# Tuning a minibinder against a tetratricopeptide repeat protein

The target is a tetratricopeptide repeat protein from Oceanospirillaceae.

Target sequence: MAADNGSTRALSVYGHLLHFRGEDVQNKIQGAIYLQRAADQGDMKAQYQMGRVFEDGFEHYFQPNAEKSYHYYAAAAGQGHQLAIRRLIEANEKGELGIEVNEQEAERWSQALPDLPSAR

Starting binder sequence: SLADEARELEEAIERLRDRVPADSIEWRFLDSAIDFANEIQGIDDLSDEDLDFWYFVLDEVEEAEARENQ

Backbone model:
Amino acid sequence: MAADNGSTRALSVYGHLLHFRGEDVQNKIQGAIYLQRAADQGDMKAQYQMGRVFEDGFEHYFQPNAEKSYHYYAAAAGQGHQLAIRRLIEANEKGELGIEVNEQEAERWSQALPDLPSAR
Amino acid sequence: SLADEARELEEAIERLRDRVPADSIEWRFLDSAIDFANEIQGIDDLSDEDLDFWYFVLDEVEEAEARENQ
Repeated sequence: MAADNGSTRALSVYGHLLHFRGEDVQNKIQGAIYLQRAADQGDMKAQYQMGRVFEDGFEHYFQPNAEKSYHYYAAAAGQGHQLAIRRLIEANEKGELGIEVNEQEAERWSQALPDLPSAR
Repeated sequence: SLADEARELEEAIERLRDRVPADSIEWRFLDSAIDFANEIQGIDDLSDEDLDFWYFVLDEVEEAEARENQ
């Protein structure tokens, strides 16, 4: 993990730390701002978290926004993020996050989940 | 169980922390994640916020361990 502020991964890690473990609400909001920046730079884990932030909103700073939530989840899912993929399956099956039901898209995402080895 | 998984995660995070420079942002993150993993060992149900952080920490540990095993 790089210590300077130029690393997308460092921004994502620090954003998560501040957002979840910050000492007060203002620090937690700043963490989410860092997470959004990392997500916009392509960080898969920050993209998933911004999907969560825009689905629920956060502390009257981030308003709920179904379209942004879907877009961030889709970006993370496109990079293989398993929880994001599962959320897109559900959203497409139920018509959530501002979209209409789309069973074909839900099926496509179901096929994108990684297989895990099974031992007998 | 959740408690057993949290204990294993705490141990894995400690190993990772020992390999990064002190005072680095990664060290600070891992140190806080150790506290988190310890805190949740006594909790039967996690809030959605705690679950989000749990999965982030789990992913970070799994990726780091995967690099080490190559």

All structures and binding changes here are computed from predicted interfaces, not measured.

## Step 1: Phe29Trp

Phe29, in the binder's second helix, rests against the target's Val13 and Leu17. Would you estimate that Phe29Trp improves, impairs or maintains binding?

It likely impairs it severely. The model can no longer place the binder with confidence, so there are no new contacts to inspect. Tryptophan's larger ring may fit this hydrophobic patch poorly. The starting design remains the current lead.

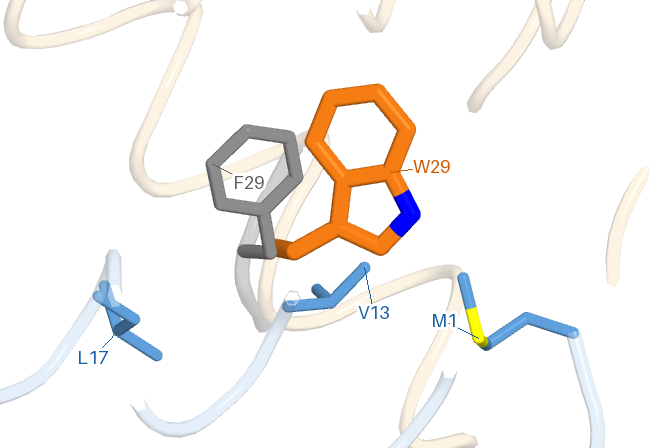
Phe29Trp laid onto the earlier pose near the target's Met1, Val13 and Leu17, with the old side chain gray, the new one orange and target residues blue. Dashes in these pictures mark polar contacts in a single prediction; the text follows the consensus of the predictions, so the two can differ.

## Step 2: Phe56Leu

In the binder's third helix, Phe56 lies against the target's Val13, His16 and Lys45. Should Phe56Leu be avoided?

Yes, predicted binding drops sharply, and no reliable pose emerges. Leucine is still hydrophobic, which suggests that the site needs more than a greasy side chain: probably a broad, flat ring to cover the histidine and the lysine's carbon chain.

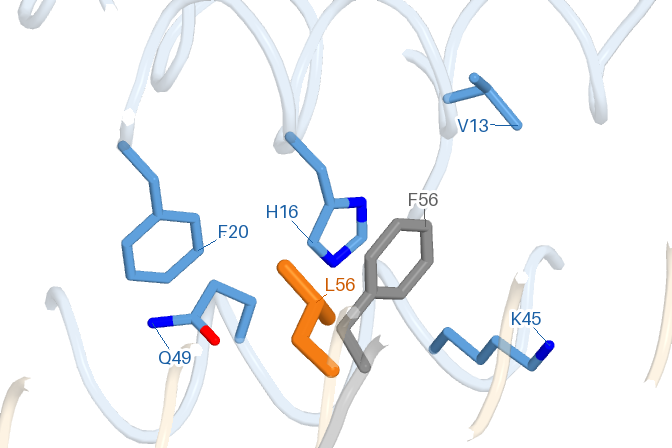
Phe56Leu laid onto the earlier pose, with the target's Val13, His16, Phe20, Lys45 and Gln49.

## Step 3: Phe29His/Glu49Asp

The binder's Phe29 covers the target's Val13 and Leu17, while its Glu49, in the third helix, leans on the target's Phe20. With Phe29His/Glu49Asp, is binding tightened or loosened?

Greatly loosened, by the look of the prediction, which leaves the binder's position uncertain. Histidine is polar for a hydrophobic patch, and aspartate has less reach than glutamate. Either could be responsible.

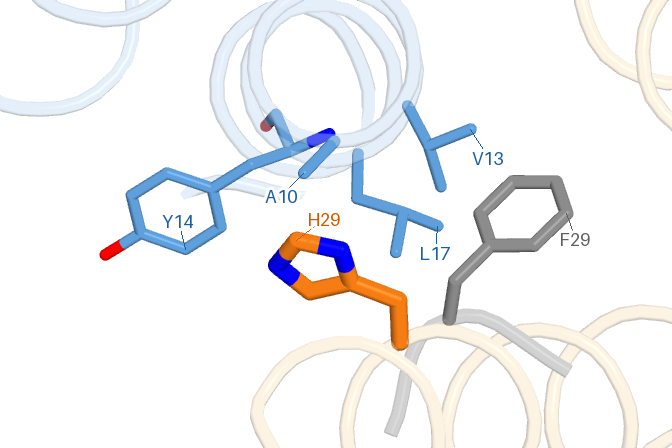
Phe29His, with the target's Ala10, Val13, Tyr14 and Leu17.

## Step 4: Glu39Asp/Phe53Glu

Glu39, in the binder's second helix, forms a salt bridge with the target's Arg21. Phe53, in the third, packs against that arginine and the target's Phe20. Is Glu39Asp/Phe53Glu likely to improve, impair or maintain binding?

It is predicted to impair it badly, and no trustworthy complex forms. A shorter acid may struggle to reach Arg21, and a glutamate cannot supply a ring's packing surface. We cannot separate the two effects.

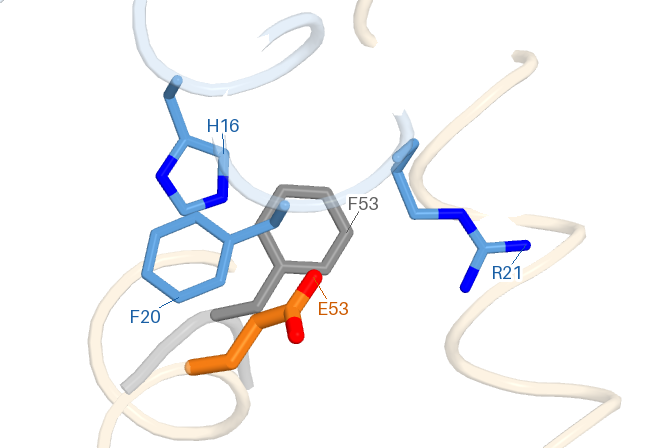
Phe53Glu, with the target's His16, Phe20 and Arg21.

## Step 5: Glu49Tyr

The binder's Glu49 touches the target's Phe20, with no salt bridge to use its charge. Is Glu49Tyr a mutation to avoid?

No, it boosts predicted binding. Tyr49 packs against the target's His19, Phe20 and loop residue Phe58, and hydrogen-bonds to the target's Lys28 and the backbone of His19. Tyrosine seems to suit both sides of this site's character, offering a ring to the aromatic residues and a hydroxyl to the polar groups. This variant becomes the current lead.

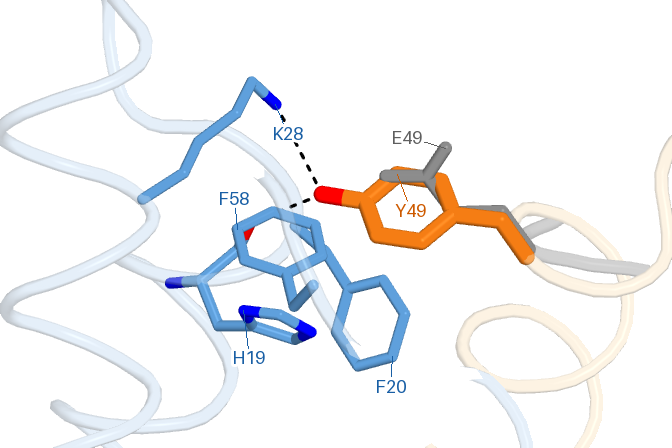
Glu49Tyr, with the target's His19, Phe20, Lys28 and Phe58.

## Step 6: Ile25Thr

Ile25, in the binder's second helix, sits against the target's Tyr14. Does Ile25Thr tighten or loosen binding?

It loosens it considerably, according to the model. Thr25 makes no lasting contact with the target, and the binder's distant Tyr49 loses its hydrogen bond to the target's Lys28. Threonine is branched like isoleucine but smaller and more polar, so it probably gives up a hydrophobic contact that helps seat the whole binder.

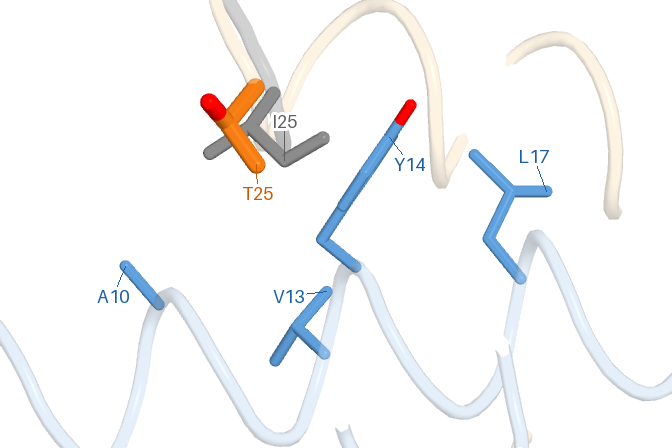
Ile25Thr, with the target's Ala10, Val13, Tyr14 and Leu17.

## Step 7: Arg28Phe/Phe29Trp

In the current lead's second helix, Arg28 only grazes the target's Tyr14 and Leu17, and Phe29 rests on the target's Val13. What would you estimate for Arg28Phe/Phe29Trp: better, poorer or unchanged binding?

Likely much poorer. Phe28 finds no stable partner, although Trp29 packs against Val13 and Leu17. The binder's Ile25 gains contact with the target's Ala10, while its Ser32 loses a hydrogen bond to the target's Arg21. The added bulk may shift the helix. Tryptophan also fared poorly alone in step 1, making it a suspect, but Phe28 may contribute.

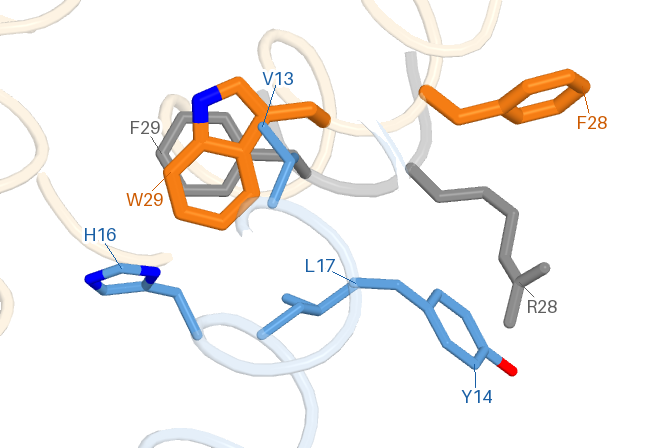
Arg28Phe/Phe29Trp, with the target's Val13, Tyr14, His16 and Leu17.

## Step 8: Arg28Tyr/Asp59Arg

The binder's Arg28 skims the target's Tyr14 and Leu17, and its Asp59, in the third helix, just brushes the target's Lys45. Should we steer clear of Arg28Tyr/Asp59Arg?

Yes, computed binding falls steeply, with no dependable pose. Arg59 would bring positive charge near Lys45, a plausible source of repulsion. However, both variants with a ring at binder position 28 have done poorly, and neither isolates it.

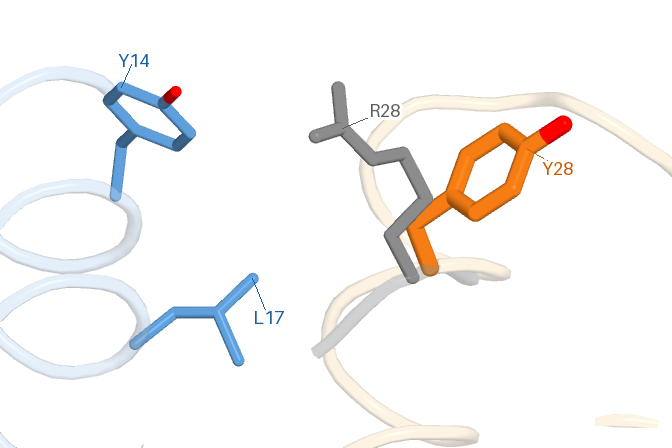
Arg28Tyr laid onto the earlier pose, with the target's Tyr14 and Leu17.

## Step 9: Asp52Asn/Phe53Leu

Asp52, in the binder's third helix, packs against the target's Phe20, Gln49 and Arg52, with a hydrogen bond to the glutamine and a salt bridge to the arginine. Its neighbor Phe53 meets the target's Phe20 and Arg21. With Asp52Asn/Phe53Leu, is the grip tighter or looser?

Far looser, the prediction suggests, and the model cannot settle on a binding position. Both mutations look mild, yet one removes the charge behind a salt bridge and the other an aromatic face. Either loss might be enough.

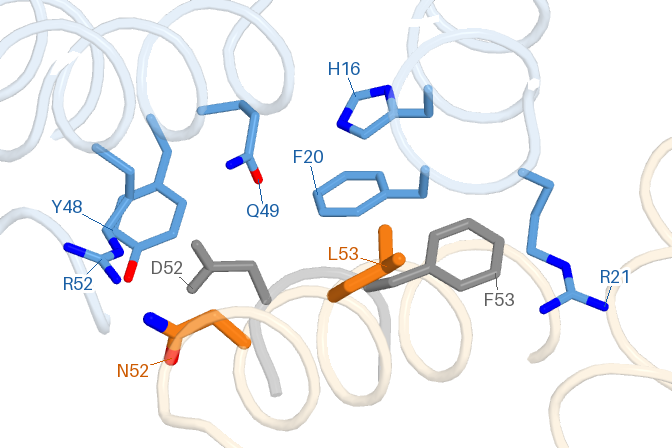
Asp52Asn/Phe53Leu laid onto the earlier pose, with the target's His16, Phe20, Arg21, Tyr48, Gln49 and Arg52.

## Step 10: Phe56Asp

In the current lead, Phe56 packs against the target's His16 and Lys45. Do you expect Phe56Asp to improve, impair or maintain binding?

It likely impairs it drastically, leaving no credible pose. Aspartate could in principle pair with the lysine, but it offers little surface for packing. Together with the leucine in step 2, this points to a need for a ring here.

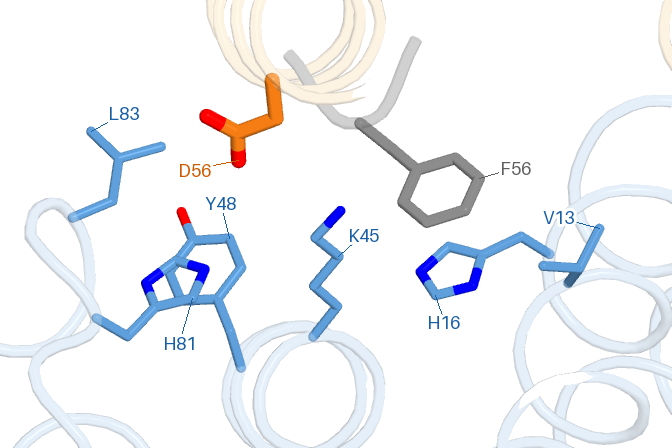
Phe56Asp laid onto the earlier pose, with the target's Val13, His16, Lys45, Tyr48, His81 and Leu83.

## Step 11: Arg67Gln

Late in the binder's third helix, Arg67 sits close to another positive charge, the target's Arg9. Should Arg67Gln be avoided?

Not necessarily; it is predicted to be about neutral. Gln67 has no persistent target contact, and the binder's Glu62 picks up a salt bridge with the target's Arg120. The like charges probably cost little at this edge, where water can screen them. The current lead keeps Arg67.

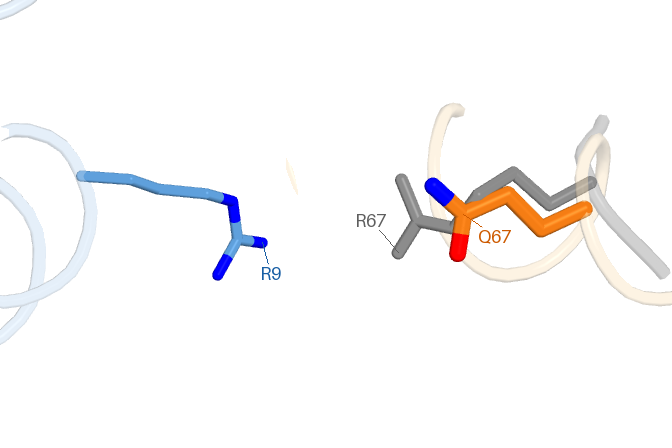
Arg67Gln, with the target's Arg9.

## Step 12: Phe53Tyr/Phe56Tyr

The binder's Phe53 lies against the target's Phe20 and Arg21, and its Phe56 against the target's His16 and Lys45. With Phe53Tyr/Phe56Tyr, is binding tightened or loosened?

Tightened, by the look of the model. Both rings keep those partners, and Tyr53 also reaches His16, although the binder's Asp52 stops packing against the target's Gln49. Tyrosine preserves the aromatic face, and its polar tip may suit these partly polar surroundings, though no new hydrogen bond appears. The gain belongs to the pair, which joins Tyr49 in the current lead.

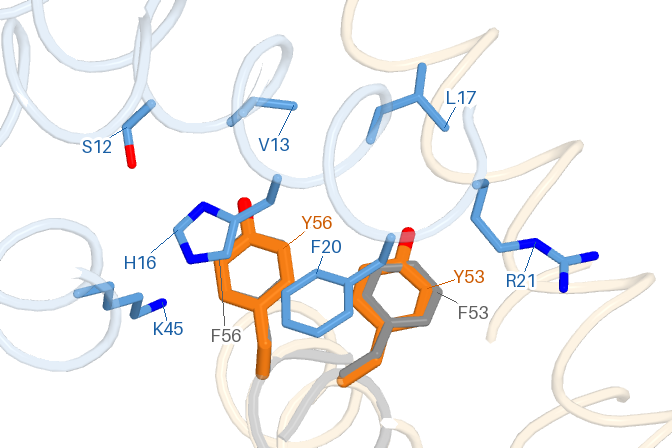
Phe53Tyr/Phe56Tyr, with the target's Ser12, Val13, His16, Leu17, Phe20, Arg21 and Lys45.

## Step 13: Glu60Arg

Glu60, in the binder's third helix, forms salt bridges with the target's Arg9 and Lys45. Would you estimate that Glu60Arg strengthens, weakens or preserves binding?

It likely weakens it greatly, and the binder's placement becomes uncertain. Reversing the charge presumably turns attraction into repulsion from both partners. Unlike position 67, this position seems to sit where charge matters.

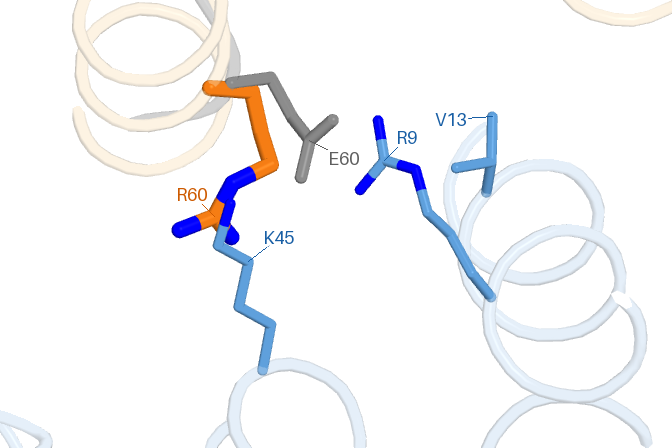
Glu60Arg laid onto the earlier pose, with the target's Arg9, Val13 and Lys45.

## Step 14: Tyr49Leu/Glu63Asp

The binder's Tyr49 packs against the target's His19, Phe20 and Phe58 and hydrogen-bonds to Lys28 and the His19 backbone. Farther along the third helix, Glu63 pairs with the target's Lys45. Is Tyr49Leu/Glu63Asp best avoided?

Yes, predicted binding drops, though less steeply than in the previous step. Asp63 keeps the salt bridge, but Leu49 holds no steady contact. The binder's Asp50 and Asp59 now pack against the target's Phe20 and Lys45, respectively, while its Ser32 loses the bond to the target's Arg21 and its Tyr53 leaves the target's His16. The missing tyrosine is the likelier cause, though it is not isolated here.

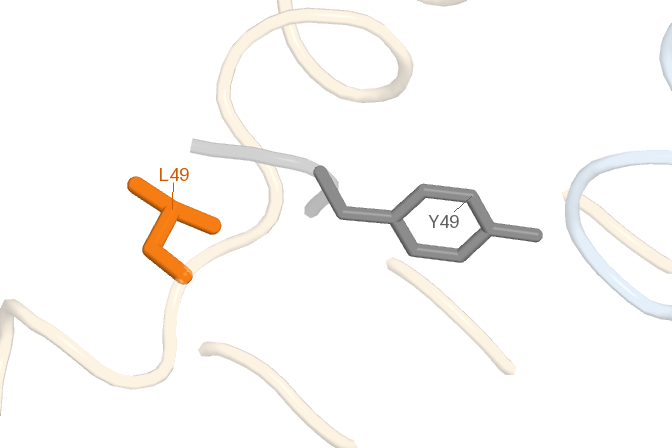
Tyr49Leu, with the old binder laid onto the new pose and no target residue close enough to draw.

## Step 15: Glu26Phe/Asp35Arg

In the binder's second helix, Glu26 and Asp35 make only glancing contact with the target's Arg9 and Arg21, respectively. Does Glu26Phe/Asp35Arg tighten or loosen binding?

Seemingly neither, in the prediction. Phe26 grazes the target's Arg9 and Val13, and Arg35 stays at the fringe of Arg21. The binder's Asp59 gains a salt bridge with the target's Lys45, while its Ser32 loses the bond to Arg21. Both positions may be too peripheral to matter much, or their effects may cancel. The current lead stands.

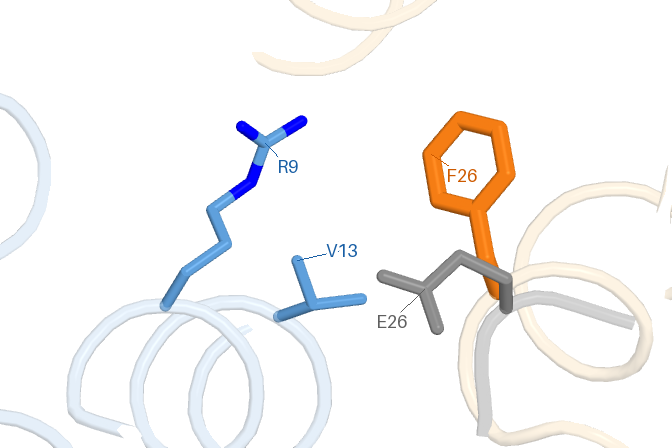
Glu26Phe, with the target's Arg9 and Val13.

## Step 16: Asp59Ser/Glu62Ala

In the binder's third helix, Asp59 lightly touches the target's Lys45, and Glu62 has no regular partner on the target. Will Asp59Ser/Glu62Ala improve, impair or maintain binding?

It likely maintains it. Ser59 hydrogen-bonds to Lys45, and Ala62 stays out of contact. Neither acid seems essential, perhaps because the binder's Glu60 and Glu63 already pair with that lysine. These mutations are not carried forward.

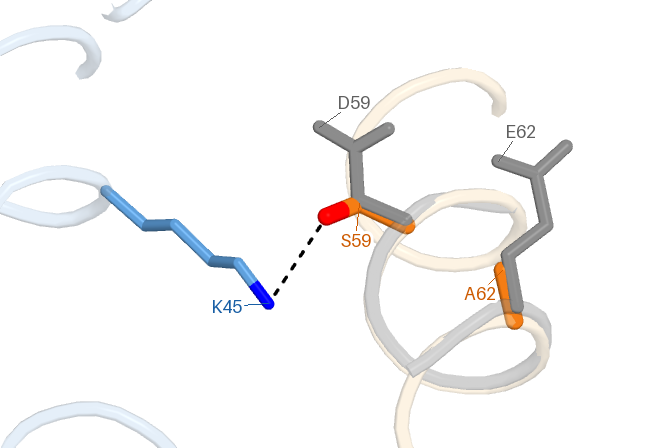
Asp59Ser/Glu62Ala, with the target's Lys45.

## What the target wants

The best design is the one from step 12, carrying Glu49Tyr/Phe53Tyr/Phe56Tyr. Its interface is modelled with confidence, and it is predicted to bind far better than the start.

Final binder sequence: SLADEARELEEAIERLRDRVPADSIEWRFLDSAIDFANEIQGIDDLSDYDLDYWYYVLDEVEEAEARENQ

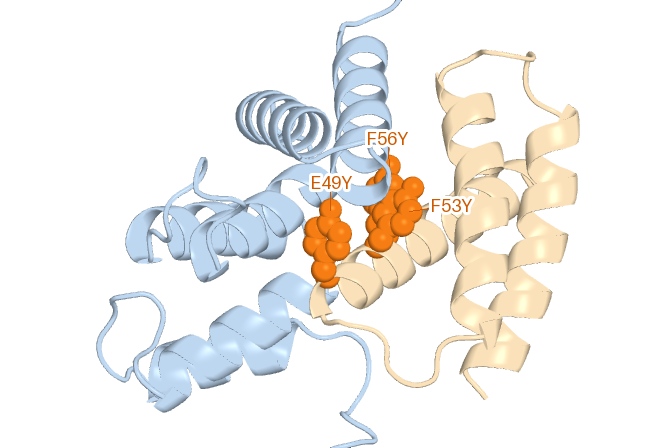
The final complex, with the target pale blue, the binder pale orange and the side chains that differ from the start as orange spheres.

The predictions favor a row of aromatic rings on the binder's third helix. Tyr49 supplies packing and hydrogen bonds around the target's His19, Phe20, Lys28 and Phe58, while Tyr53 and Tyr56 together cover the target's His16, Phe20, Arg21 and Lys45. On the second helix, they favor keeping the hydrophobic Ile25 and Phe29 against the target's Val13 and Tyr14.

Acids complement the target's positive charges. The clearest case is the binder's Glu60, between the target's Arg9 and Lys45. The binder's Glu39, Asp52 and Glu63 pair with the target's Arg21, Arg52 and Lys45, respectively, but were only changed alongside other residues, so their individual worth is less certain.

In the binder, the predictions argue against threonine at 25, tryptophan at 29, arginine at 60, and leucine or aspartate at 56. More tentatively, they disfavor rings at 28 and the loss of rings at 49 or 53. The changes at 26 and 35, the serine at 59 with alanine at 62, and the glutamine at 67 bring no clear predicted gain or loss.